Nanobody edits against a Lactobacillaceae HPr domain-containing protein

A valine on a helix stands out at this site on an HPr domain-containing protein from Lactobacillaceae, with aromatic and aliphatic side chains of the starting nanobody gathered around it. All structures and binding outcomes here come from a prediction model, and none is measured in an assay.

Target sequence: MKTIGFPLHEEITAIDEASALQRICQRHTSKATIRVRDIEINPREQVELATLGNYGGKFIRVVTDGPDEAQLATAIHQQLVKDKYCDY

Starting nanobody: EVQLVESGGGVVQPGGSLRLSCAASGFTFNNYDDYWYRQAAGIERELIATILANGRKIYVDSVKGRFTISRDNSENTMYLQMNSLRAEDTGLYYCARIILQRKLSLYWGQGTLVTVSS

The two are predicted to dock like this:
């Protein structure tokens, strides 16, 4: 199990339909969950991912579990940076 | 328990307008996000508009400036105002609601058909 954490942008202003993150999860074997406050978000579900717009400035965690968990966690993080959810 | 029912679909010419409604019933929660999806024949369902629990609205680029999502919490109803309709907007339009709790609960409507034809 791999866990990485980072803050979201204070203003998440350009949340478009992020099919790229869904494709990243589909290309990996490990399970992934995004956690914020007291909720769990399935990054494979496009509509659940959209809920991150409620949590600007909050700390999130990406939790992966499986054979390629480290690669998946890194890929999810990099895609969130590319999609402007976070700076790093 | 929670049920979503869409209405307002129909046949319209290009450049026309439609207003879709989504009535929720059986609802007992105060914190939710609402969505409109559409599905054209042979294509996967796509998210087109979101209204978050905090009232923030988010659109995909293909509908920005043409579609407006809104919500009337006192009537437990959400809407999609669709203007400047194009042939590529033809499809089944679904509303969806996520209840924001520890384990997210997702509910779907059954869909309303929008046909844009000349």
């Amino acid at each position: 199990m791999k866990t990485i954490g980072f803050p979201l942008h204070e203003e998440i202003t350009a949340i478009d339909e992020a099919s790229a993150l869904q494709r990243i999860c589909q290309r990996h074997t490990s399970k992934a969950t995004i956690r914020v406050r007291d909720i769990e978000i399935n990054p494979r579900e496009q509509v659940e991912l959209a809920t991150l717009g409620n949590y600007g400035g909050k700390f999130i965690r990406v939790v992966t579990d499986g054979p390629d968990e480290a690669q998946l966690a890194t890929a999810i993080h990099q895609q969130l940076v590319k999609d402007k959810y976070c700076d790093y | 328990e929670v049920q979503l029912v869409e209405s307002g679909g129909g046949v319209v010419q290009p450049g026309g307008s439609l207003r879709l409604s989504c009535a929720a019933s059986g609802f007992t929660f105060n914190n939710y996000d609402d969505y409109w999806y559409r599905q054209a024949a042979g294509i996967e369902r796509e998210l087109i508009a979101t209204i978050l629990a905090n009232g923030r609205k988010i659109y995909v680029d293909s509908v920005k400036g043409r579609f407006t999502i809104s919500r009337d919490n006192s009537e437990n109803t959400m809407y999609l105002q669709m203007n400047s309709l194009r042939a590529e907007d033809t499809g089944l339009y679904y509303c969806a609601r996520i209840i924001l709790q520890r384990k997210l609960s997702l509910y779907w409507g059954q869909g309303t058909l929008v046909t844009v034809s000349s």

Numbering runs sequentially along each chain, with no antibody scheme. That valine is target Val47. Edits are always in the binder, and target residues are marked as such, which matters because both chains have an Asn54.

1. Lysine in place of Arg56, with leucine in place of Ile99, is superior to the start by the score. In CDR2, lysine keeps arginine's hydrogen bond to the backbone of target Ile12, while position 99 in CDR3 has no lasting contact either way. The contacts don't explain the gain, but this becomes the working design.

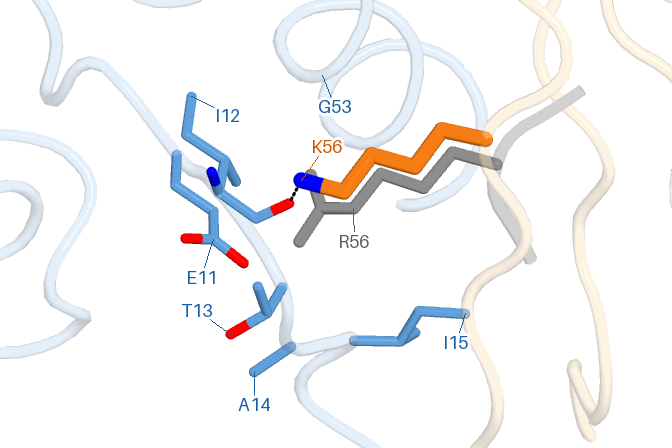
Lysine in place of Arg56 near target Ile12 and Ile15, with the old side chain gray, the new one orange and target residues blue. Dashes in these pictures mark polar contacts in a single prediction; the discussion ignores those that don't recur across predictions.

2. Glutamine in place of Arg102 and methionine in place of Leu104 are expected to give a far weaker binder. In the working design, Arg102 pairs backbone to backbone with target Glu40, and Leu104 rests against target Ile39 and Glu48. The variant cannot be placed reliably, so neither CDR3 edit can be singled out.

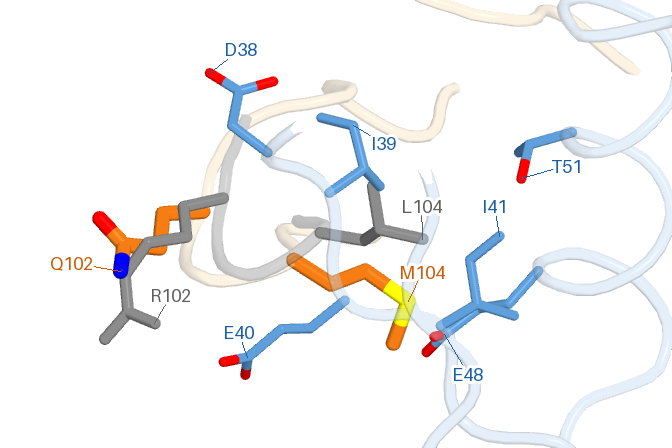
Glutamine 102 and methionine 104, overlaid on the earlier pose, near target Ile39, Glu40 and Glu48.

3. With histidine in place of Asp33, tryptophan in place of Tyr35 and asparagine in place of Leu100, the design is far inferior by the score. Asp33 hydrogen-bonds to target Asn54, Tyr35 lies against target Val47, and Leu100 covers target Thr51. No dependable pose emerges once they change, perhaps from crowding in CDR1 or lost nonpolar contact.

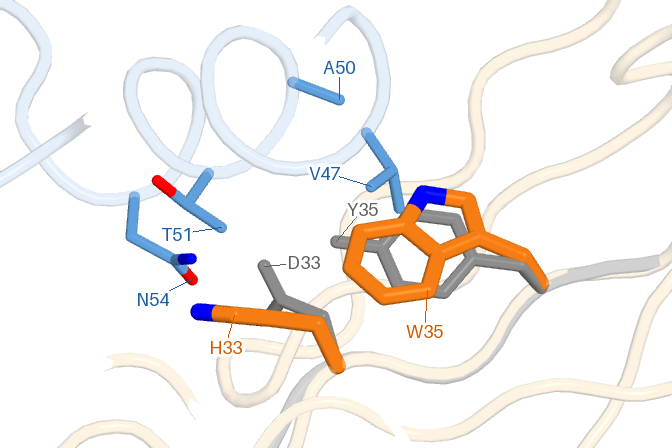
Histidine 33 and tryptophan 35, overlaid on the earlier pose, near target Val47 and Asn54.

4. Phenylalanine in place of Tyr35 and asparagine in place of Arg102 leave the score about level and are not kept. Phenylalanine still touches target Val47 but lacks the hydroxyl that bonds to its backbone, suggesting that bond is dispensable. Asparagine preserves the main-chain hydrogen bond with target Glu40, which needs no arginine side chain.

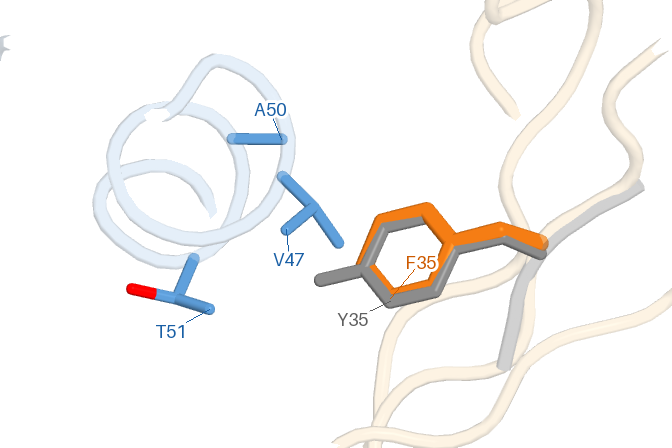
Phenylalanine in place of Tyr35, beside target Val47, Ala50 and Thr51.

5. Leucine in place of Ile98, arginine in place of Gln101 and proline in place of Lys103 are together superior by the score, and all are carried forward. Position 98 keeps target Val47 but leaves target Glu48 and Thr51, while 101 and 103 stay peripheral. Asp33 gains a hydrogen bond to target Thr51, and Arg102 trades its backbone bond with target Glu40 for packing against it. CDR3 may have settled differently, though no single edit can take the credit.

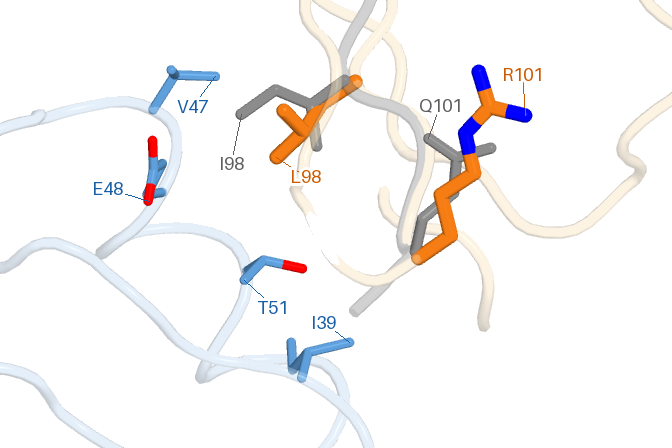
Leucine 98 and arginine 101, with target Ile39, Val47, Glu48 and Thr51.

6. Valine in place of Leu98, plus asparagine in place of Arg102, is expected to make a weaker binder. Valine still reaches target Val47, but asparagine only grazes target Asp38 and Glu40, giving up arginine's salt bridge to the latter. Asp33 also loses target Thr51. The same asparagine is tolerated in step 4, possibly because that contact runs through the backbone.

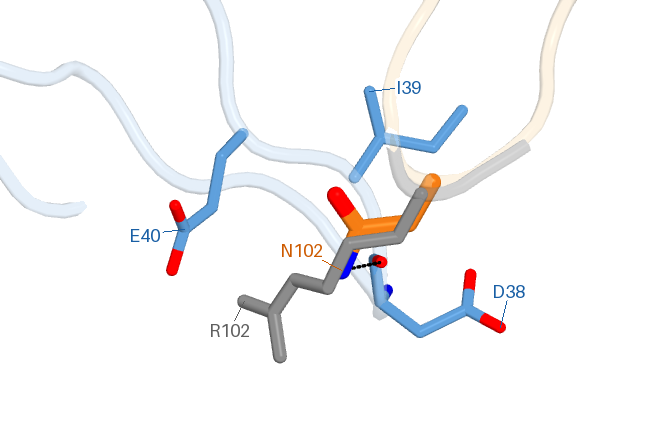
Asparagine in place of Arg102, beside target Asp38, Ile39 and Glu40.

7. Threonine in place of Asp33, valine in place of Lys56 and arginine in place of Leu104 prove far inferior by the score. There is no trustworthy pose to inspect. Possible causes include disturbing Asp33's hydrogen bonds and putting a charge where Leu104 meets target Ile39 and Ile41.

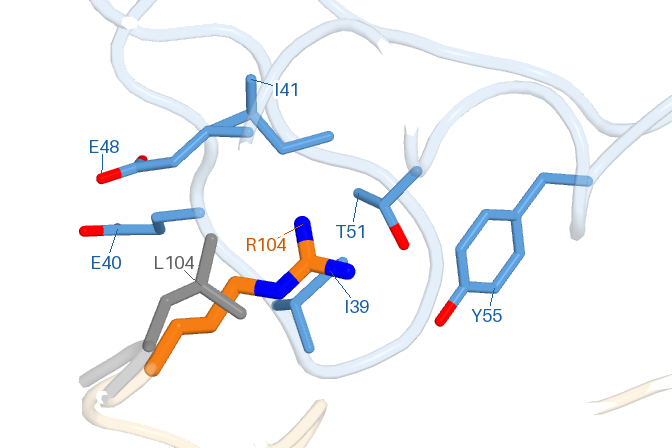
Arginine in place of Leu104, overlaid on the earlier pose, near target Ile39, Ile41 and Glu48.

8. Methionine in place of Tyr35 is expected to give a stronger binder and joins the working design. The hydrogen bond to the backbone of target Val47 goes, while the packing stays. Since phenylalanine brings no gain in step 4, a flexible nonpolar chain may fit this valine better than a ring does.

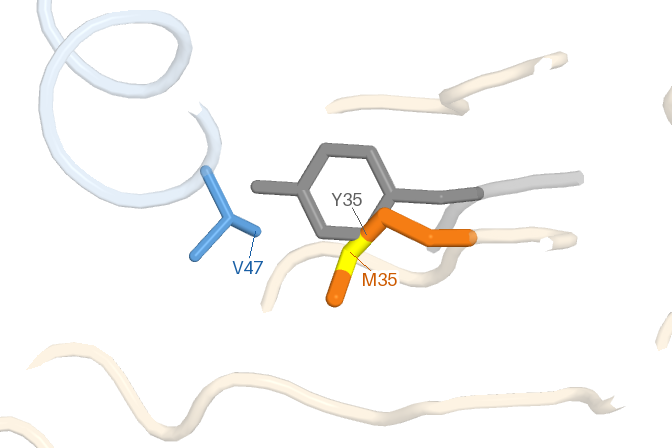
Methionine in place of Tyr35, beside target Val47.

9. Tyrosine in place of Leu52 is far inferior by the score. It keeps leucine's contacts with target Gly53 and Asn54 and adds a hydrogen bond to the backbone of target Ala50. However, binder Asn54 loses its bond to target Gly53 and its packing on target Asn54, so the ring may be displacing its CDR2 neighbour.

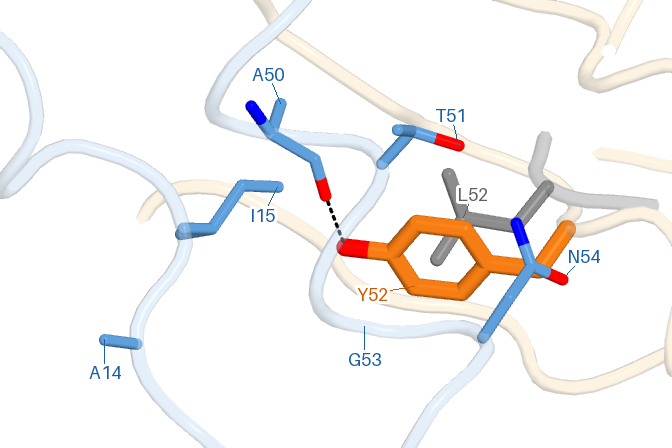
Tyrosine in place of Leu52, near target Ala50, Gly53 and Asn54.

10. Alanine in place of Lys56 makes little difference to the score. Lysine's bond to the backbone of target Ile12 and its contact with target Ile15 both disappear, so they seem to contribute little. The working design keeps lysine.

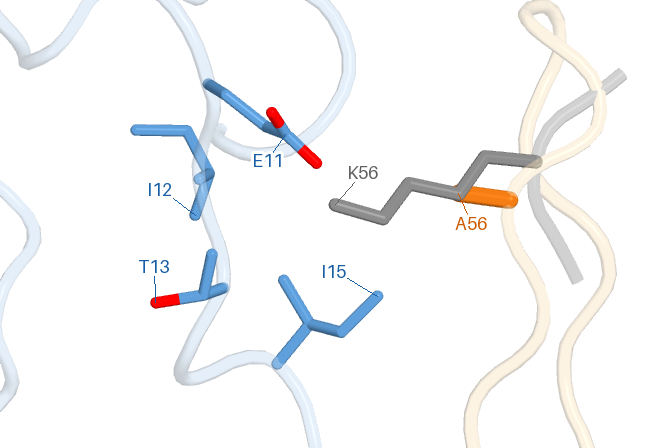
Alanine in place of Lys56, near target Ile12 and Ile15.

11. With aspartate in place of Pro103, a weaker binder is expected. Neither residue holds a contact with the target, but neighbouring Arg102 loses its packing and salt bridge with target Glu40. Proline may shape the loop, or the new negative charge may compete for the arginine.

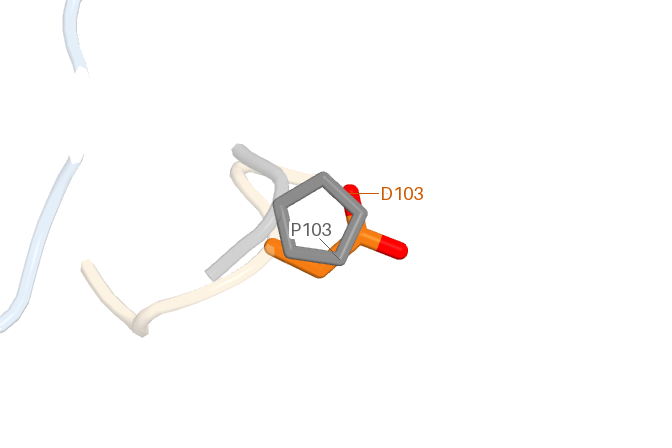
Aspartate in place of Pro103, with no target residue close enough to draw.

12. Alanine in place of Asp33 comes out far inferior by the score. A methyl group cannot make the carboxylate's hydrogen bonds to target Thr51 and Asn54, and the binder no longer finds a reliable pose. This isolates Asp33 as important, and its loss could account for steps 3 and 7.

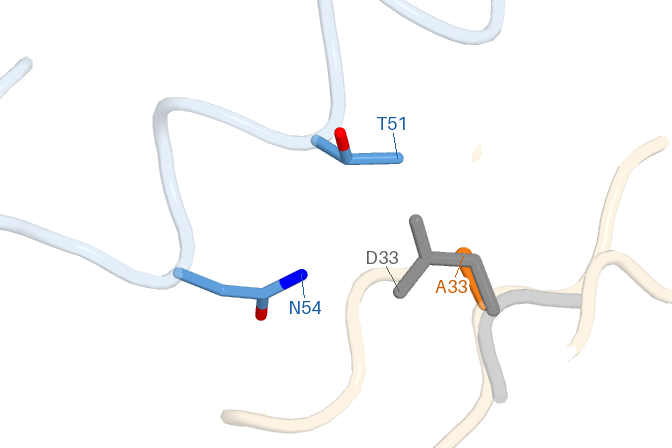
Alanine in place of Asp33, with target Thr51 and Asn54.

13. Asparagine in place of Leu52 and isoleucine in place of Leu98 are inferior by the score. Asparagine keeps leucine's contacts and bonds to the backbone of target Ala50, as tyrosine does, again with no net benefit. Position 98 moves from target Val47 to target Thr51, which loses its bond with Asp33. Either edit could be responsible.

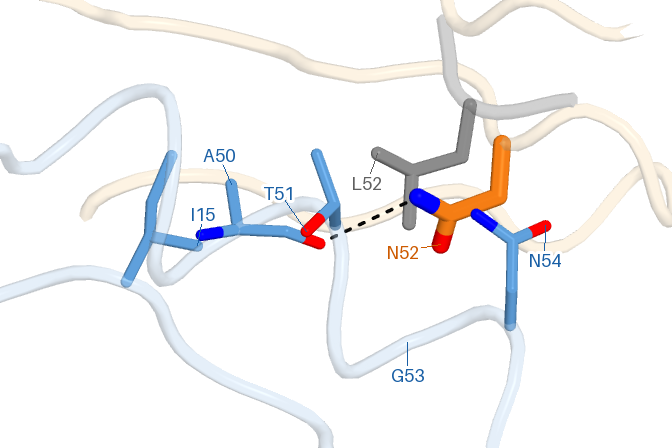
Asparagine in place of Leu52, near target Ala50, Gly53 and Asn54.

14. Tyrosine in place of Met35, glycine in place of Ala53 and asparagine in place of Lys56 are expected to yield a much weaker binder. Tyrosine undoes step 8, glycine keeps the backbone bond to target Asn54, and position 56 lets go of target Ile12 and Ile15. That last loss is harmless in step 10, so the tyrosine or a looser CDR2 may matter more.

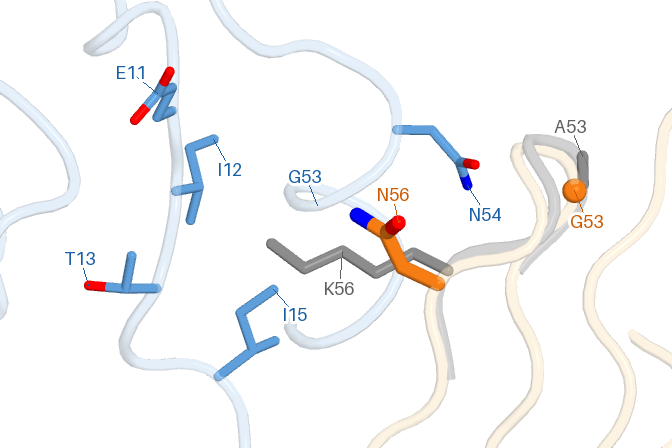
Glycine 53 and asparagine 56, with target Ile12, Ile15, Gly53 and Asn54.

15. Lysine in place of Tyr59 scores about the same and is not adopted. Both side chains only skim target Asp16 from CDR2, and the added positive charge forms no salt bridge.

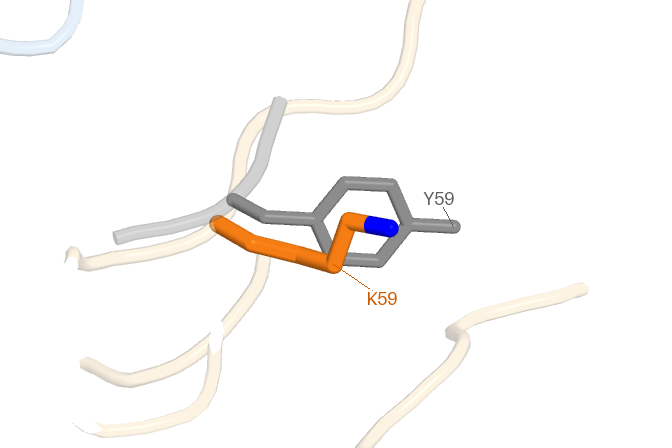
Lysine in place of Tyr59, with no target residue close enough to draw.

16. Arginine in place of Ala53 is expected to bind about as well, so alanine stays. Arginine retains the main-chain bond to target Asn54 and adds packing and another hydrogen bond there. Those extra contacts may be offset by the cost of ordering a long side chain.

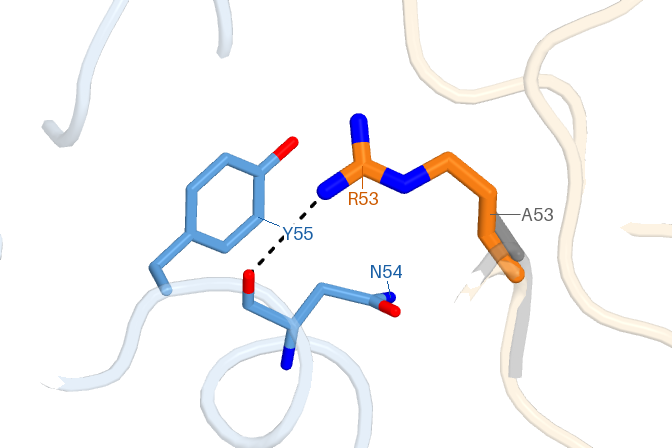
Arginine in place of Ala53, beside target Asn54 and Tyr55.

17. Glutamine in place of Asn54, histidine in place of Leu100 and valine in place of Arg102 make the design far inferior by the score. Glutamine keeps the hydrogen bonds but stops packing against target Asn54. Histidine swaps nonpolar contact with target Thr51 for a hydrogen bond, and valine leans on target Ile39 with no salt bridge to target Glu40. Any of these could contribute.

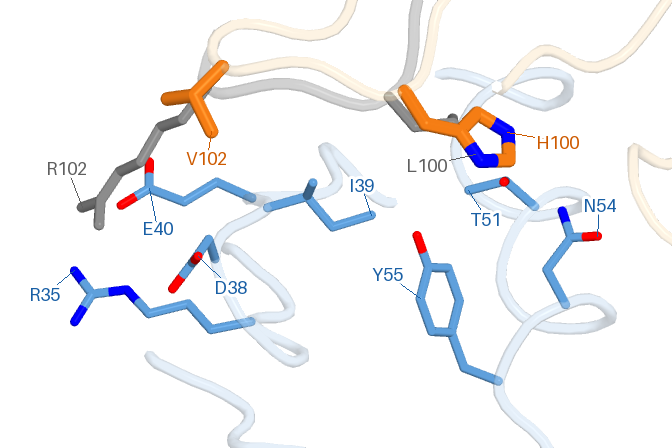
Histidine 100 and valine 102, with target Ile39, Glu40, Thr51 and Asn54.

18. Methionine in place of Leu100 is expected to produce a far weaker binder. Where leucine sits against target Thr51, methionine only brushes the surface. The pose shifts, costing Arg102 its salt bridge and Leu104 its contact with target Ile41. Leucine's branched shape seems to matter beyond its hydrophobicity.

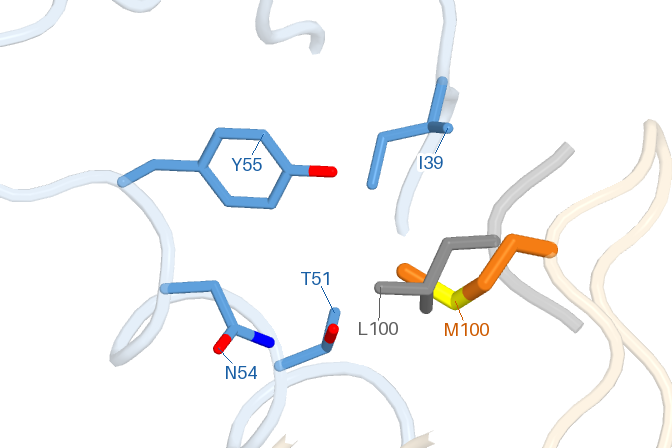
Methionine in place of Leu100, near target Ile39, Thr51 and Tyr55.

19. Asparagine in place of Asp33, arginine in place of Leu52 and valine in place of Ala53 are far inferior by the score. The original residues all meet target Asn54, and the variant has no credible placement. Steps 9 and 12 make positions 52 and 33 the likelier causes.

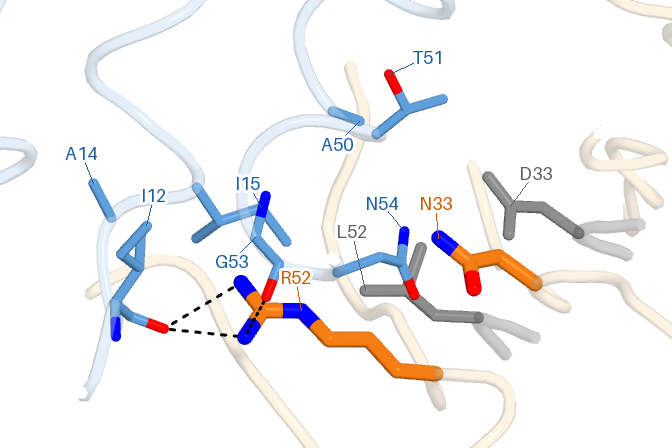
Asparagine 33 and arginine 52, overlaid on the earlier pose, near target Thr51, Gly53 and Asn54.

The best design overall is the working design from step 8, carrying Met35, Lys56, Leu98, Leu99, Arg101 and Pro103. It is far superior to the start by the score, and its interface is predicted with moderate confidence.

Final nanobody: EVQLVESGGGVVQPGGSLRLSCAASGFTFNNYDDMWYRQAAGIERELIATILANGKKIYVDSVKGRFTISRDNSENTMYLQMNSLRAEDTGLYYCARLLLRRPLSLYWGQGTLVTVSS

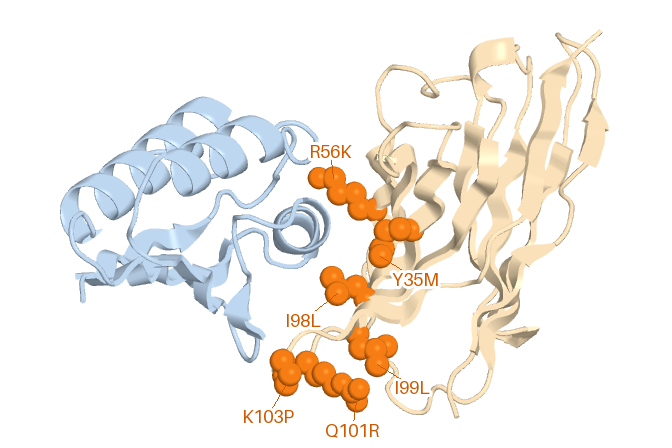
The whole final complex, with the target pale blue, the binder pale orange and side chains that differ from the start as orange spheres.

The predictions favor a close fit along the target helix. They call for aspartate at 33 to hydrogen-bond with target Thr51 and Asn54, leucine at 100 against target Thr51, and leucine at 52 over target Gly53, with binder Asn54 bonding alongside. Target Val47 suits nonpolar partners: methionine at 35 and, on less direct evidence, leucine at 98.

On the neighbouring strand, they favor Arg102 pairing with target Glu40, apparently supported by Pro103, and Leu104 against target Ile39 and Ile41, although 102 and 104 are never edited alone. Positions 53, 56 and 59 each tolerate a substitution without gain. The edits to avoid are those that remove the carboxylate at 33, put a bulky ring at 52, replace the leucine at 100 or bring aspartate to 103. An added hydrogen bond is not by itself a sign of stronger predicted binding.